# Shaping a minibinder for a Herbaspirillum HPt domain

This site on an HPt domain-containing protein from Herbaspirillum mixes methionines, leucines and alanines with hydroxyl groups, histidines and charged side chains. A binder must cover the nonpolar parts of these helices while leaving the polar groups with partners or access to water. The structures and binding effects described here may be plausible, but all are computed, not measured.

Target sequence: MNDNQYQHINPEPLLEAMGGDAAACRHMFGTFAQSAPATFGRLEDAIKADDAQQVKREAHSLKSMTALVGAGPLTDMLKAIEQQSRAEPPQSAQPQLPELKKLFAAVAGEVRHYVEQVGVPH

Starting 65-residue binder: MKESFKEKFKRFSKSKSDEELLEIVKDVFAKVVSKELGEDLDEVKKDPDISEYAKDFVEELKKVL

Structure prediction before any mutation:
Amino acid sequence: MNDNQYQHINPEPLLEAMGGDAAACRHMFGTFAQSAPATFGRLEDAIKADDAQQVKREAHSLKSMTALVGAGPLTDMLKAIEQQSRAEPPQSAQPQLPELKKLFAAVAGEVRHYVEQVGVPH
Amino acid sequence: MKESFKEKFKRFSKSKSDEELLEIVKDVFAKVVSKELGEDLDEVKKDPDISEYAKDFVEELKKVL
Repeated sequence: MNDNQYQHINPEPLLEAMGGDAAACRHMFGTFAQSAPATFGRLEDAIKADDAQQVKREAHSLKSMTALVGAGPLTDMLKAIEQQSRAEPPQSAQPQLPELKKLFAAVAGEVRHYVEQVGVPH
Repeated sequence: MKESFKEKFKRFSKSKSDEELLEIVKDVFAKVVSKELGEDLDEVKKDPDISEYAKDFVEELKKVL
């Protein structure tokens, strides 16, 4: 049976890299919960403004965070958005924004769930 | 007998500089990011965003030790 109960994140790569330490892994996911929403907000604003340089910066930064939480499809979308911002001329990411927002919200929701799954000792 | 990452970090923080501890966390994060992105590990380790995220993690972890 697959032990990953999530559709949008995968804690297993980071958990393995941290020697199986679930508490440390949850702490890192908590850092995502603290930081990623602000970065996403800046990315969204940059996309709406067609500010290619800012889109490049924010998509790159967010991509690193989403990779750490194992959010593969969101990471792939951010990688594509980053590459669009580097094109000559830059390609707008406005068409992707509705799906990007939906996927980010789903990832963020699962991260919060994972962080809050700290078991009460029995 | 297995030591948690937090216990390893606490033990290392008594004997290593903050810069050395930051490098340890950067290496862990860069390995995961490099694998997930399919990017060169050395290039990921140079990324200022990896350094910043590792620094945030270290600072937050120290608050609970």

All mutations are in the binder. Each variant is built on and compared with the working design, the best so far.

## p.Lys2Gly/p.Leu37Phe/p.Asp49Glu/p.Phe57Met

This variant ranks lower than the starting design. Binder Phe37 still lies against target Lys63 and Ala67, but loses the backbone hydrogen bond to Lys79. Binder Met57 trades target Met18 and His27 for Thr31 and Leu68, and the first helix loses its hydrogen bonds to target Asp21.

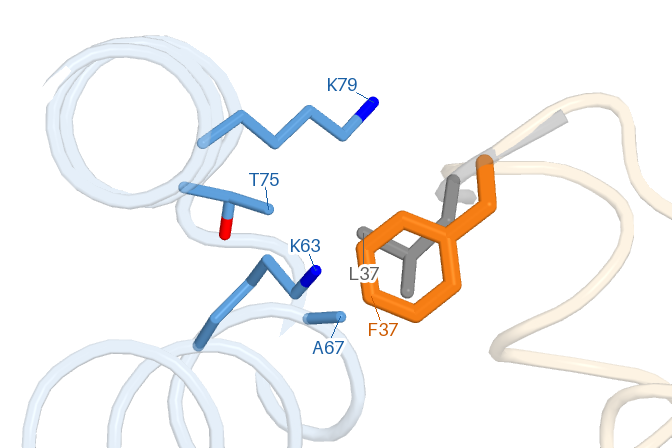
p.Leu37Phe, with the old side chain gray, the new one orange, and target Lys63, Ala67, Thr75 and Lys79 blue. Only one of the repeated predictions is pictured each time, with dashes for its possible hydrogen bonds; the discussion ignores those that don't recur across predictions.

## p.Asp18Glu/p.Tyr53Phe

The pair ranks higher and becomes the working design. In binder helix 4, Tyr53 rests on target Met65, whereas Phe53 also reaches Met28, Thr31, Phe32 and Leu68. Shedding the hydroxyl probably lets the ring settle into this largely nonpolar patch. Binder position 18 makes no lasting contact, though its contribution is not separated.

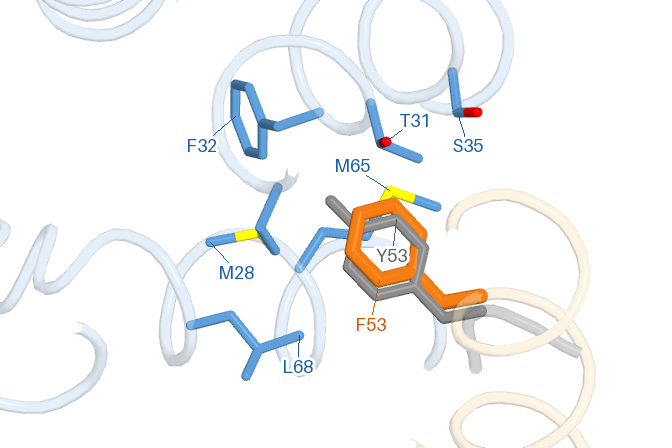
p.Tyr53Phe among target Met28, Thr31, Phe32, Met65 and Leu68.

## p.Leu37Glu/p.Phe57Met/p.Glu59Asp/p.Glu60Asp

Predicted binding is far worse. Binder Glu37 keeps leucine's neighbours, target Lys63 and Ala67, but may pay for partly burying a charge. Binder Met57 gives up target Met18 and His27. Binder Asp60 gains a hydrogen bond to target Thr31, while position 59 stays off the interface.

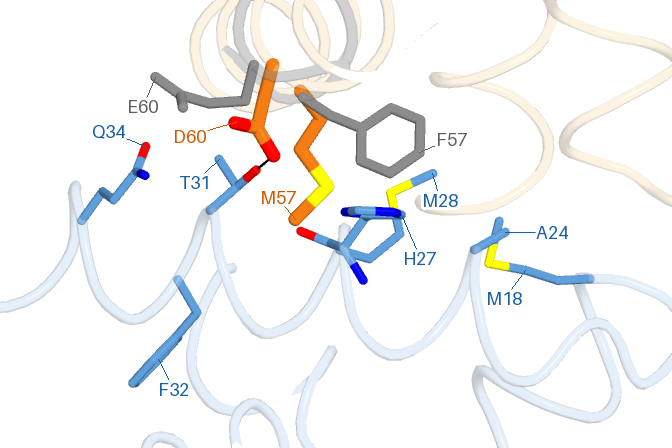
p.Phe57Met/p.Glu60Asp beside target Met18, His27, Met28 and Thr31.

## p.Phe5Ile/p.Glu60Ala

The ranking is essentially unchanged, and the working design stays. Binder Ile5 loses phenylalanine's hold on target Asp21 and Ala24, and position 60 only grazes the target either way. These first-helix contacts appear dispensable here.

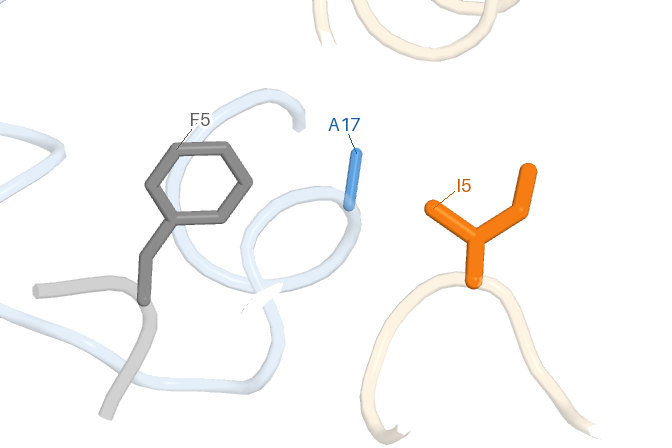
p.Phe5Ile with target Ala17, the old binder overlaid on the new pose.

## p.Lys2Gln/p.Val33Glu/p.Leu37Phe/p.Asp56Glu

This combination ranks far lower and cannot be placed reliably on the target. In the working design, binder Val33 touches target Leu68 and binder Asp56 hydrogen-bonds to target Ser35. A carboxylate against leucine is a plausible liability, but the new contacts are unknown.

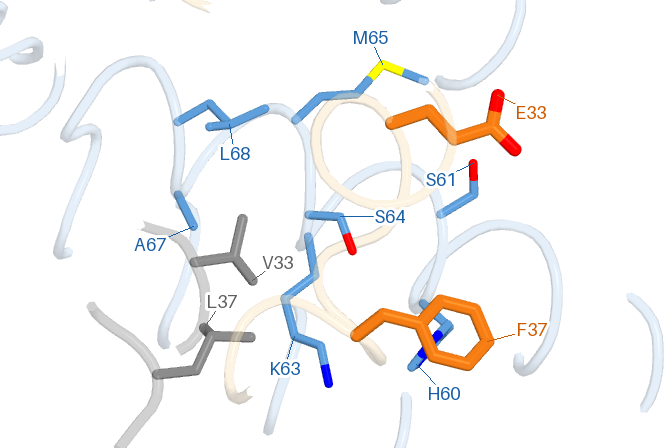
p.Val33Glu/p.Leu37Phe overlaid on the earlier pose, near target Lys63, Ala67 and Leu68.

## p.Ser4Arg/p.Asp49Tyr

The variant is predicted to bind worse. Binder Tyr49 keeps target Ser61 and adds Met65, while position 4 remains peripheral. Binder Glu36 leaves target Pro13 and binder Asp56 loses its bond to target Ser35, so the added bulk may disturb the wider fit.

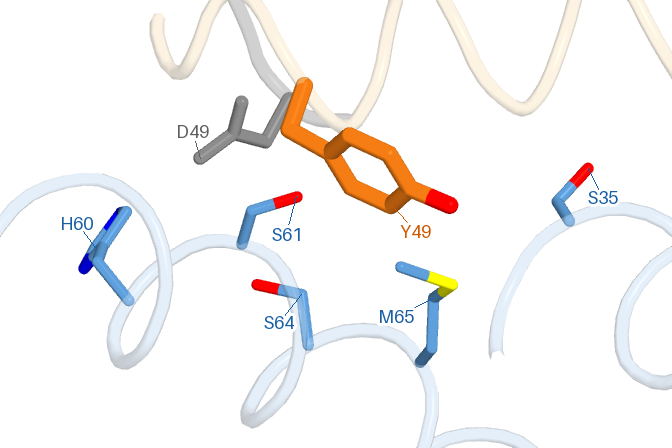
p.Asp49Tyr beside target His60, Ser61, Ser64 and Met65.

## p.Asp49Glu/p.Ile50Tyr/p.Phe53Leu/p.Glu60Leu

Together these rank far worse. Binder Leu53 abandons phenylalanine's nonpolar patch and joins Glu49 and Tyr50 against target Ser64. Binder Leu60 meets target His27, but the salt bridge from binder Glu39 to target Lys63 disappears. Vacating the patch is a likely cost.

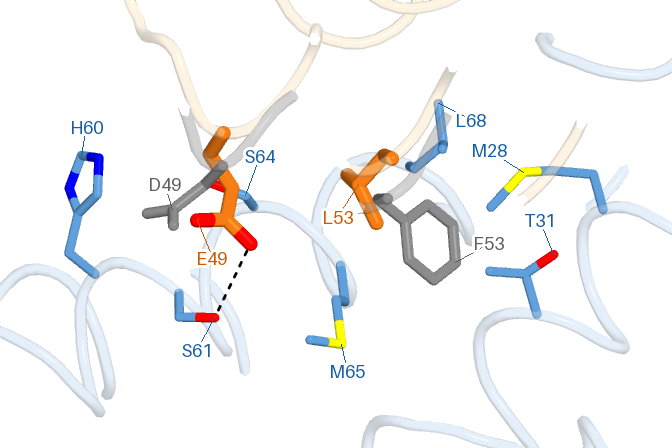
p.Asp49Glu/p.Phe53Leu with target Met28, Ser61, Ser64, Met65 and Leu68.

## p.Phe29Leu/p.Asp47Tyr

This variant ranks better, and both mutations carry forward. In binder helix 2, Leu29 keeps target Met28 and Leu68 but releases Leu14. The binder's loop residue Tyr47 lies against target His60 without aspartate's hydrogen bond. Binder Val33 regains target Ala67 and the Leu37 backbone bond to target Lys79 returns, suggesting that a smaller residue 29 seats the helix better.

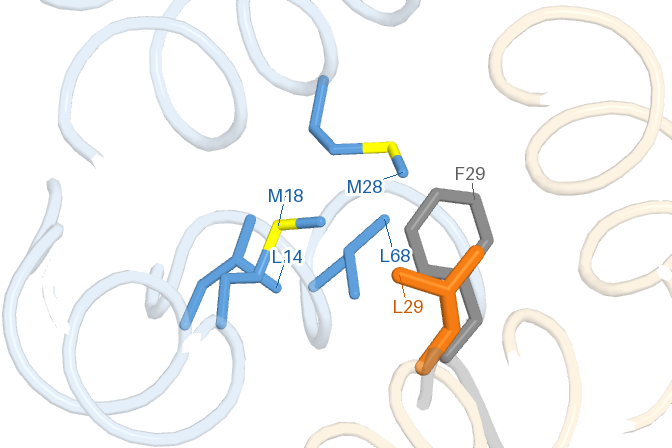
p.Phe29Leu among target Leu14, Met18, Met28 and Leu68.

## p.Asp49Leu/p.Phe53Ile

The pair ranks far lower. Binder Ile53 touches only target Met28, where phenylalanine reaches Thr31, Phe32, Met65 and Leu68. Binder Leu49 cannot keep the hydrogen bond to target Ser61. Again, an aliphatic side chain seems a poor substitute for the ring at 53.

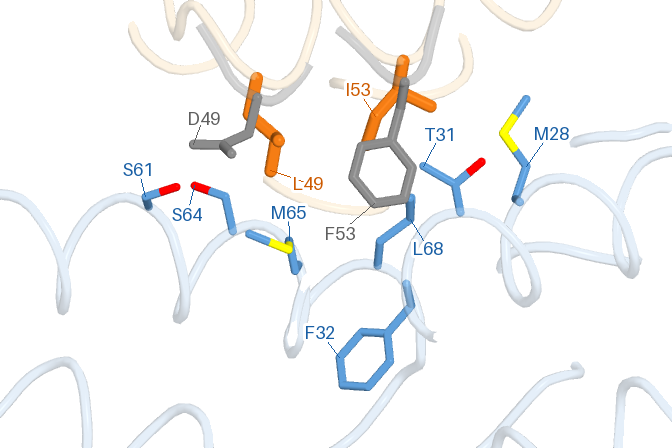
p.Asp49Leu/p.Phe53Ile near target Met28, Phe32, Ser61 and Met65.

## p.Leu37Tyr/p.Tyr47Asp

Binding is predicted to be much worse. Binder Tyr37 exchanges target Lys63 and Lys79 for Thr75, and the nearby salt bridge from binder Glu39 breaks. Binder Asp47 recovers its hydrogen bond to target His60, which apparently does not compensate.

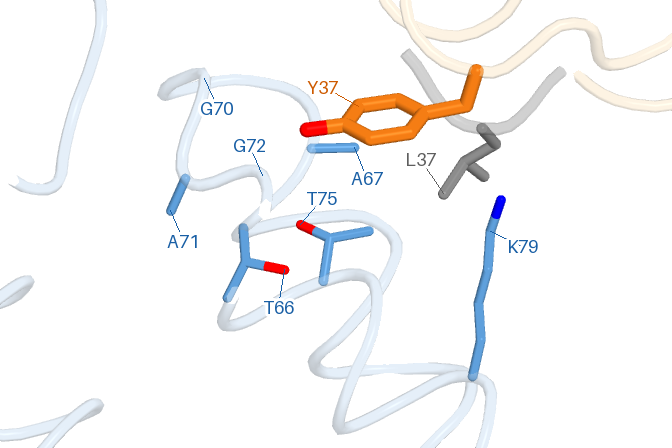
p.Leu37Tyr beside target Ala67, Thr75 and Lys79.

## p.Phe5Arg/p.Val33Lys

These mutations rank far worse and leave the binding geometry uncertain. Both put charge where nonpolar contacts stood: binder Phe5 on target Met18, and binder Val33 on target Ala67 and Leu68. Since Phe5 appears dispensable earlier, position 33 is the stronger suspect.

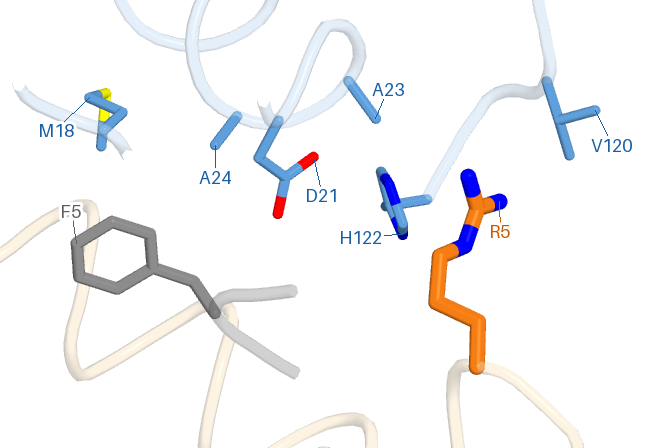
p.Phe5Arg overlaid on the earlier pose, near target Met18, Asp21 and Ala24.

## p.Glu18Asp/p.Val33Ile/p.Leu37Tyr/p.Tyr47Asp

This set ranks much lower. Binder Ile33 keeps target Leu68 but loses Ala67, binder Asp47 bonds to target His60, and position 18 remains off the interface. Binder Tyr37 again turns from target Lys63 to Thr75 as the salt bridge vanishes, suggesting that its ring disrupts this corner.

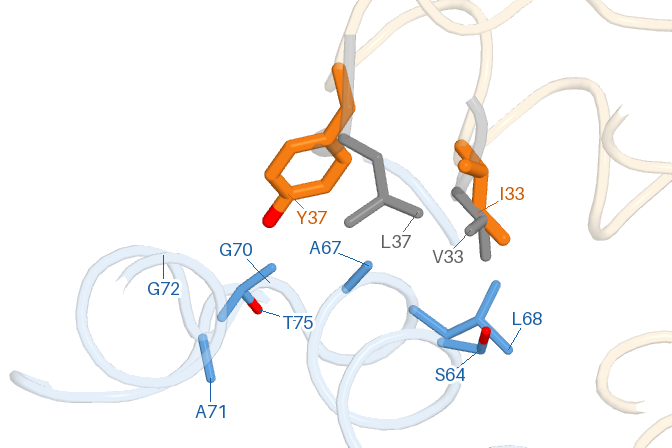
p.Val33Ile/p.Leu37Tyr with target Ala67, Leu68 and Thr75.

## p.Val28Ser/p.Asp49Ala

The variant ranks about level and is not adopted. Binder Ser28 only brushes target Ala17, which valine rests against, and binder Ala49 forfeits the hydrogen bond to target Ser61. Neither contact seems essential, although a new bond from binder Glu52 to target Ser35 may offset the losses.

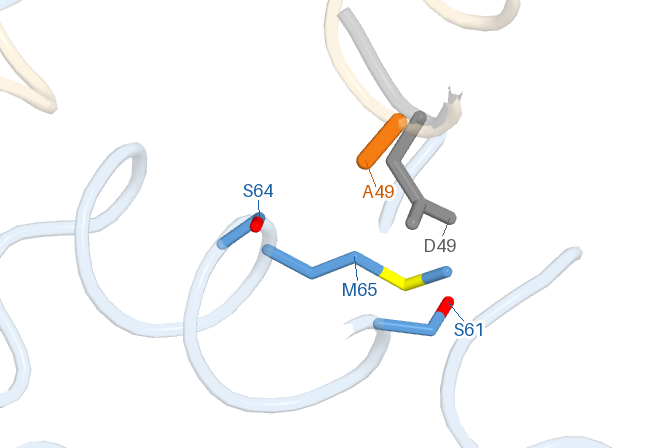
p.Asp49Ala beside target Ser61, Ser64 and Met65.

## p.Lys6Ala/p.Tyr47Asp/p.Ile50Phe/p.Glu60Asp

Predicted to bind better, this becomes the working design. Binder Ala6 gains a backbone hydrogen bond to target Asp21, and binder Asp47 bonds to target His60. Binder Asp60 leaves target His27 and His122 to bond with Thr31, while binder Phe50 merely skims target Ser64. The polar contacts may help, but Asp47 and Asp60 also occur in lower-ranked variants, and no mutation is isolated.

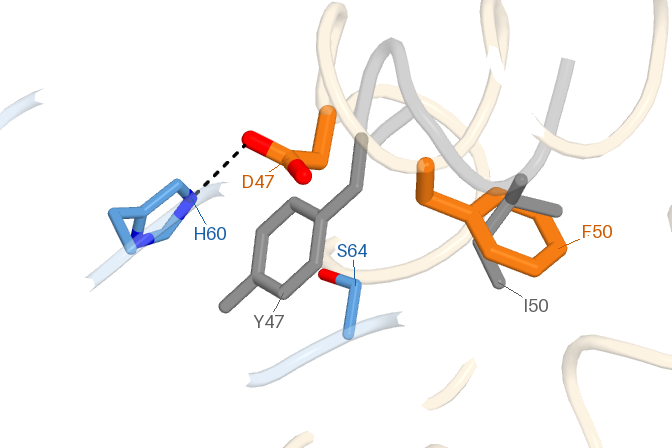
p.Tyr47Asp/p.Ile50Phe beside target His60 and Ser64.

## p.Val28Met/p.Asp56Tyr

The pair ranks lower. Binder Met28 extends beyond target Ala17 to Met18, while position 56 stays marginal. Binder Val33 loses target Ala67, perhaps because the longer side chain at 28 shifts helix 2.

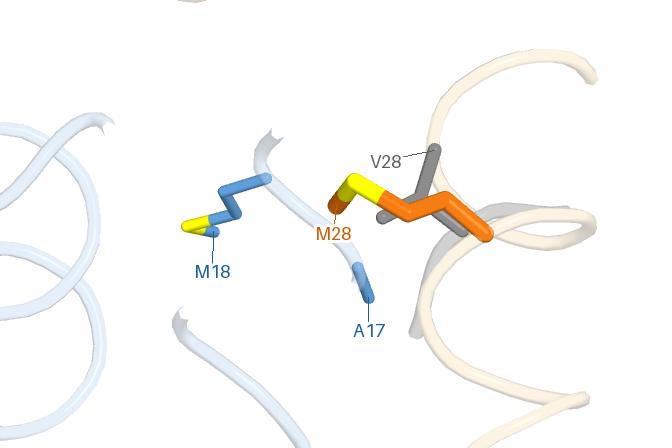
p.Val28Met against target Ala17 and Met18.

## p.Phe12Ile/p.Leu29Phe

This variant is predicted to bind far worse. Binder Phe29 adds target Leu14, Met18 and Met28 to Leu68, and elsewhere binder Phe57 loses target Thr31. The contacts do not explain so large a drop. Crowding at 29 is possible, as is a folding effect of binder Ile12, which lies off the interface.

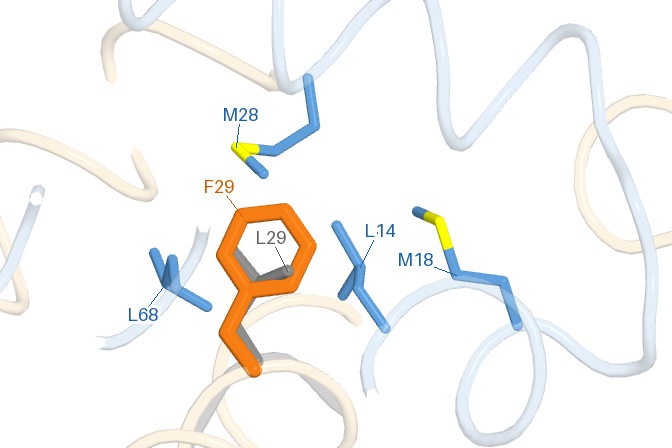
p.Leu29Phe among target Leu14, Met18, Met28 and Leu68.

## p.Val28Phe/p.Phe50His

These two rank far lower. Binder Phe28 adds target Leu14 and Met18, but binder Val32 and Val33 lose target Pro13 and Ala67, respectively. Binder His50 has no persistent contact. Extra bulk at 28 may again unsettle the helix.

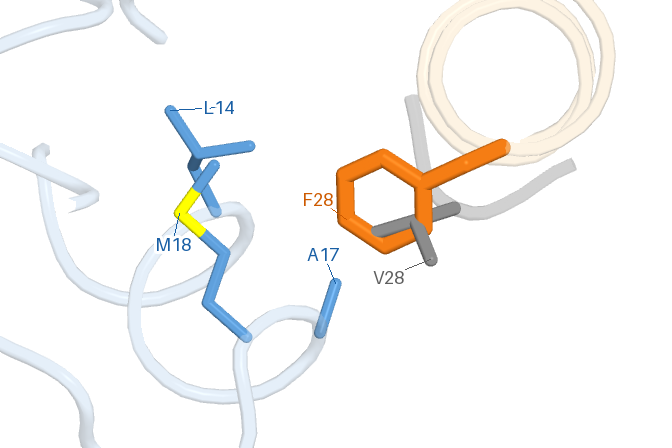
p.Val28Phe beside target Leu14, Ala17 and Met18.

## p.Ala6Lys/p.Leu29Tyr/p.Leu37Ser/p.Phe57Met

The combination ranks far worse, with no dependable placement. It alters binder residues that touch target Asp21, Leu68, Ala67 and Met28. Adding a hydroxyl at 29 while removing nonpolar surface at 37 and 57 could weaken several regions at once.

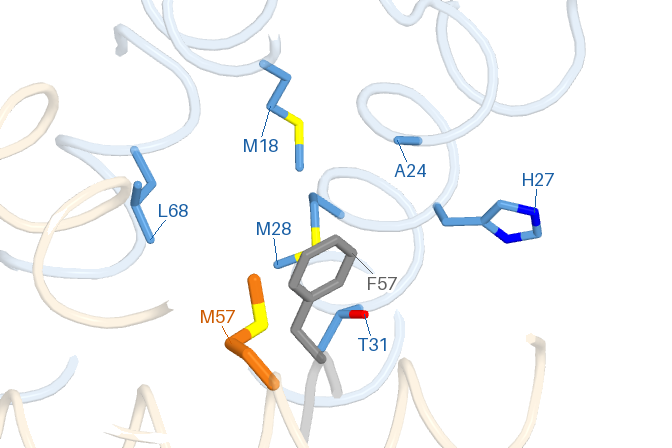
p.Phe57Met with target Met18, His27, Met28 and Thr31.

## The resulting design and what the target wants

The best design is p.Lys6Ala/p.Asp18Glu/p.Phe29Leu/p.Ile50Phe/p.Tyr53Phe/p.Glu60Asp. It ranks far higher than the start, and its interface is predicted with confidence.

Final sequence: MKESFAEKFKRFSKSKSEEELLEIVKDVLAKVVSKELGEDLDEVKKDPDFSEFAKDFVEDLKKVL

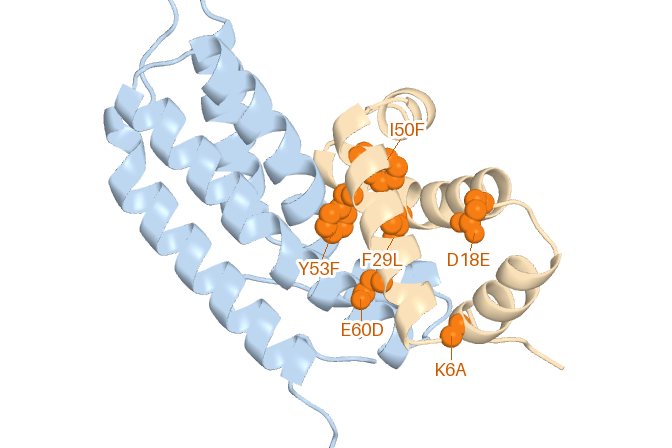
The final complex, with the target pale blue, the binder pale orange and side chains that differ from the start as orange spheres.

The predictions favor aromatic rings on binder helix 4: Phe53 in the patch formed by target Met28, Phe32, Met65 and Leu68, and Phe57 over target Met18, His27 and Met28. On helix 2 they favor modest aliphatic side chains, with binder Leu29, Val32, Val33 and Leu37 covering the surface around target Ala67 and Leu68.

At the rim, the favored design pairs binder Glu39, Asp47 and Asp60 with target Lys63, His60 and Thr31, respectively. Binder positions 5, 28, 49 and 60 tolerate some smaller residues.

The predictions disfavor charge at binder position 33, aromatic or polar replacements at 37, aliphatic residues at 53, methionine at 57, and added bulk at 28 or 29, even when that bulk adds contacts. Because every variant combines mutations, these preferences remain inferences from recurring patterns.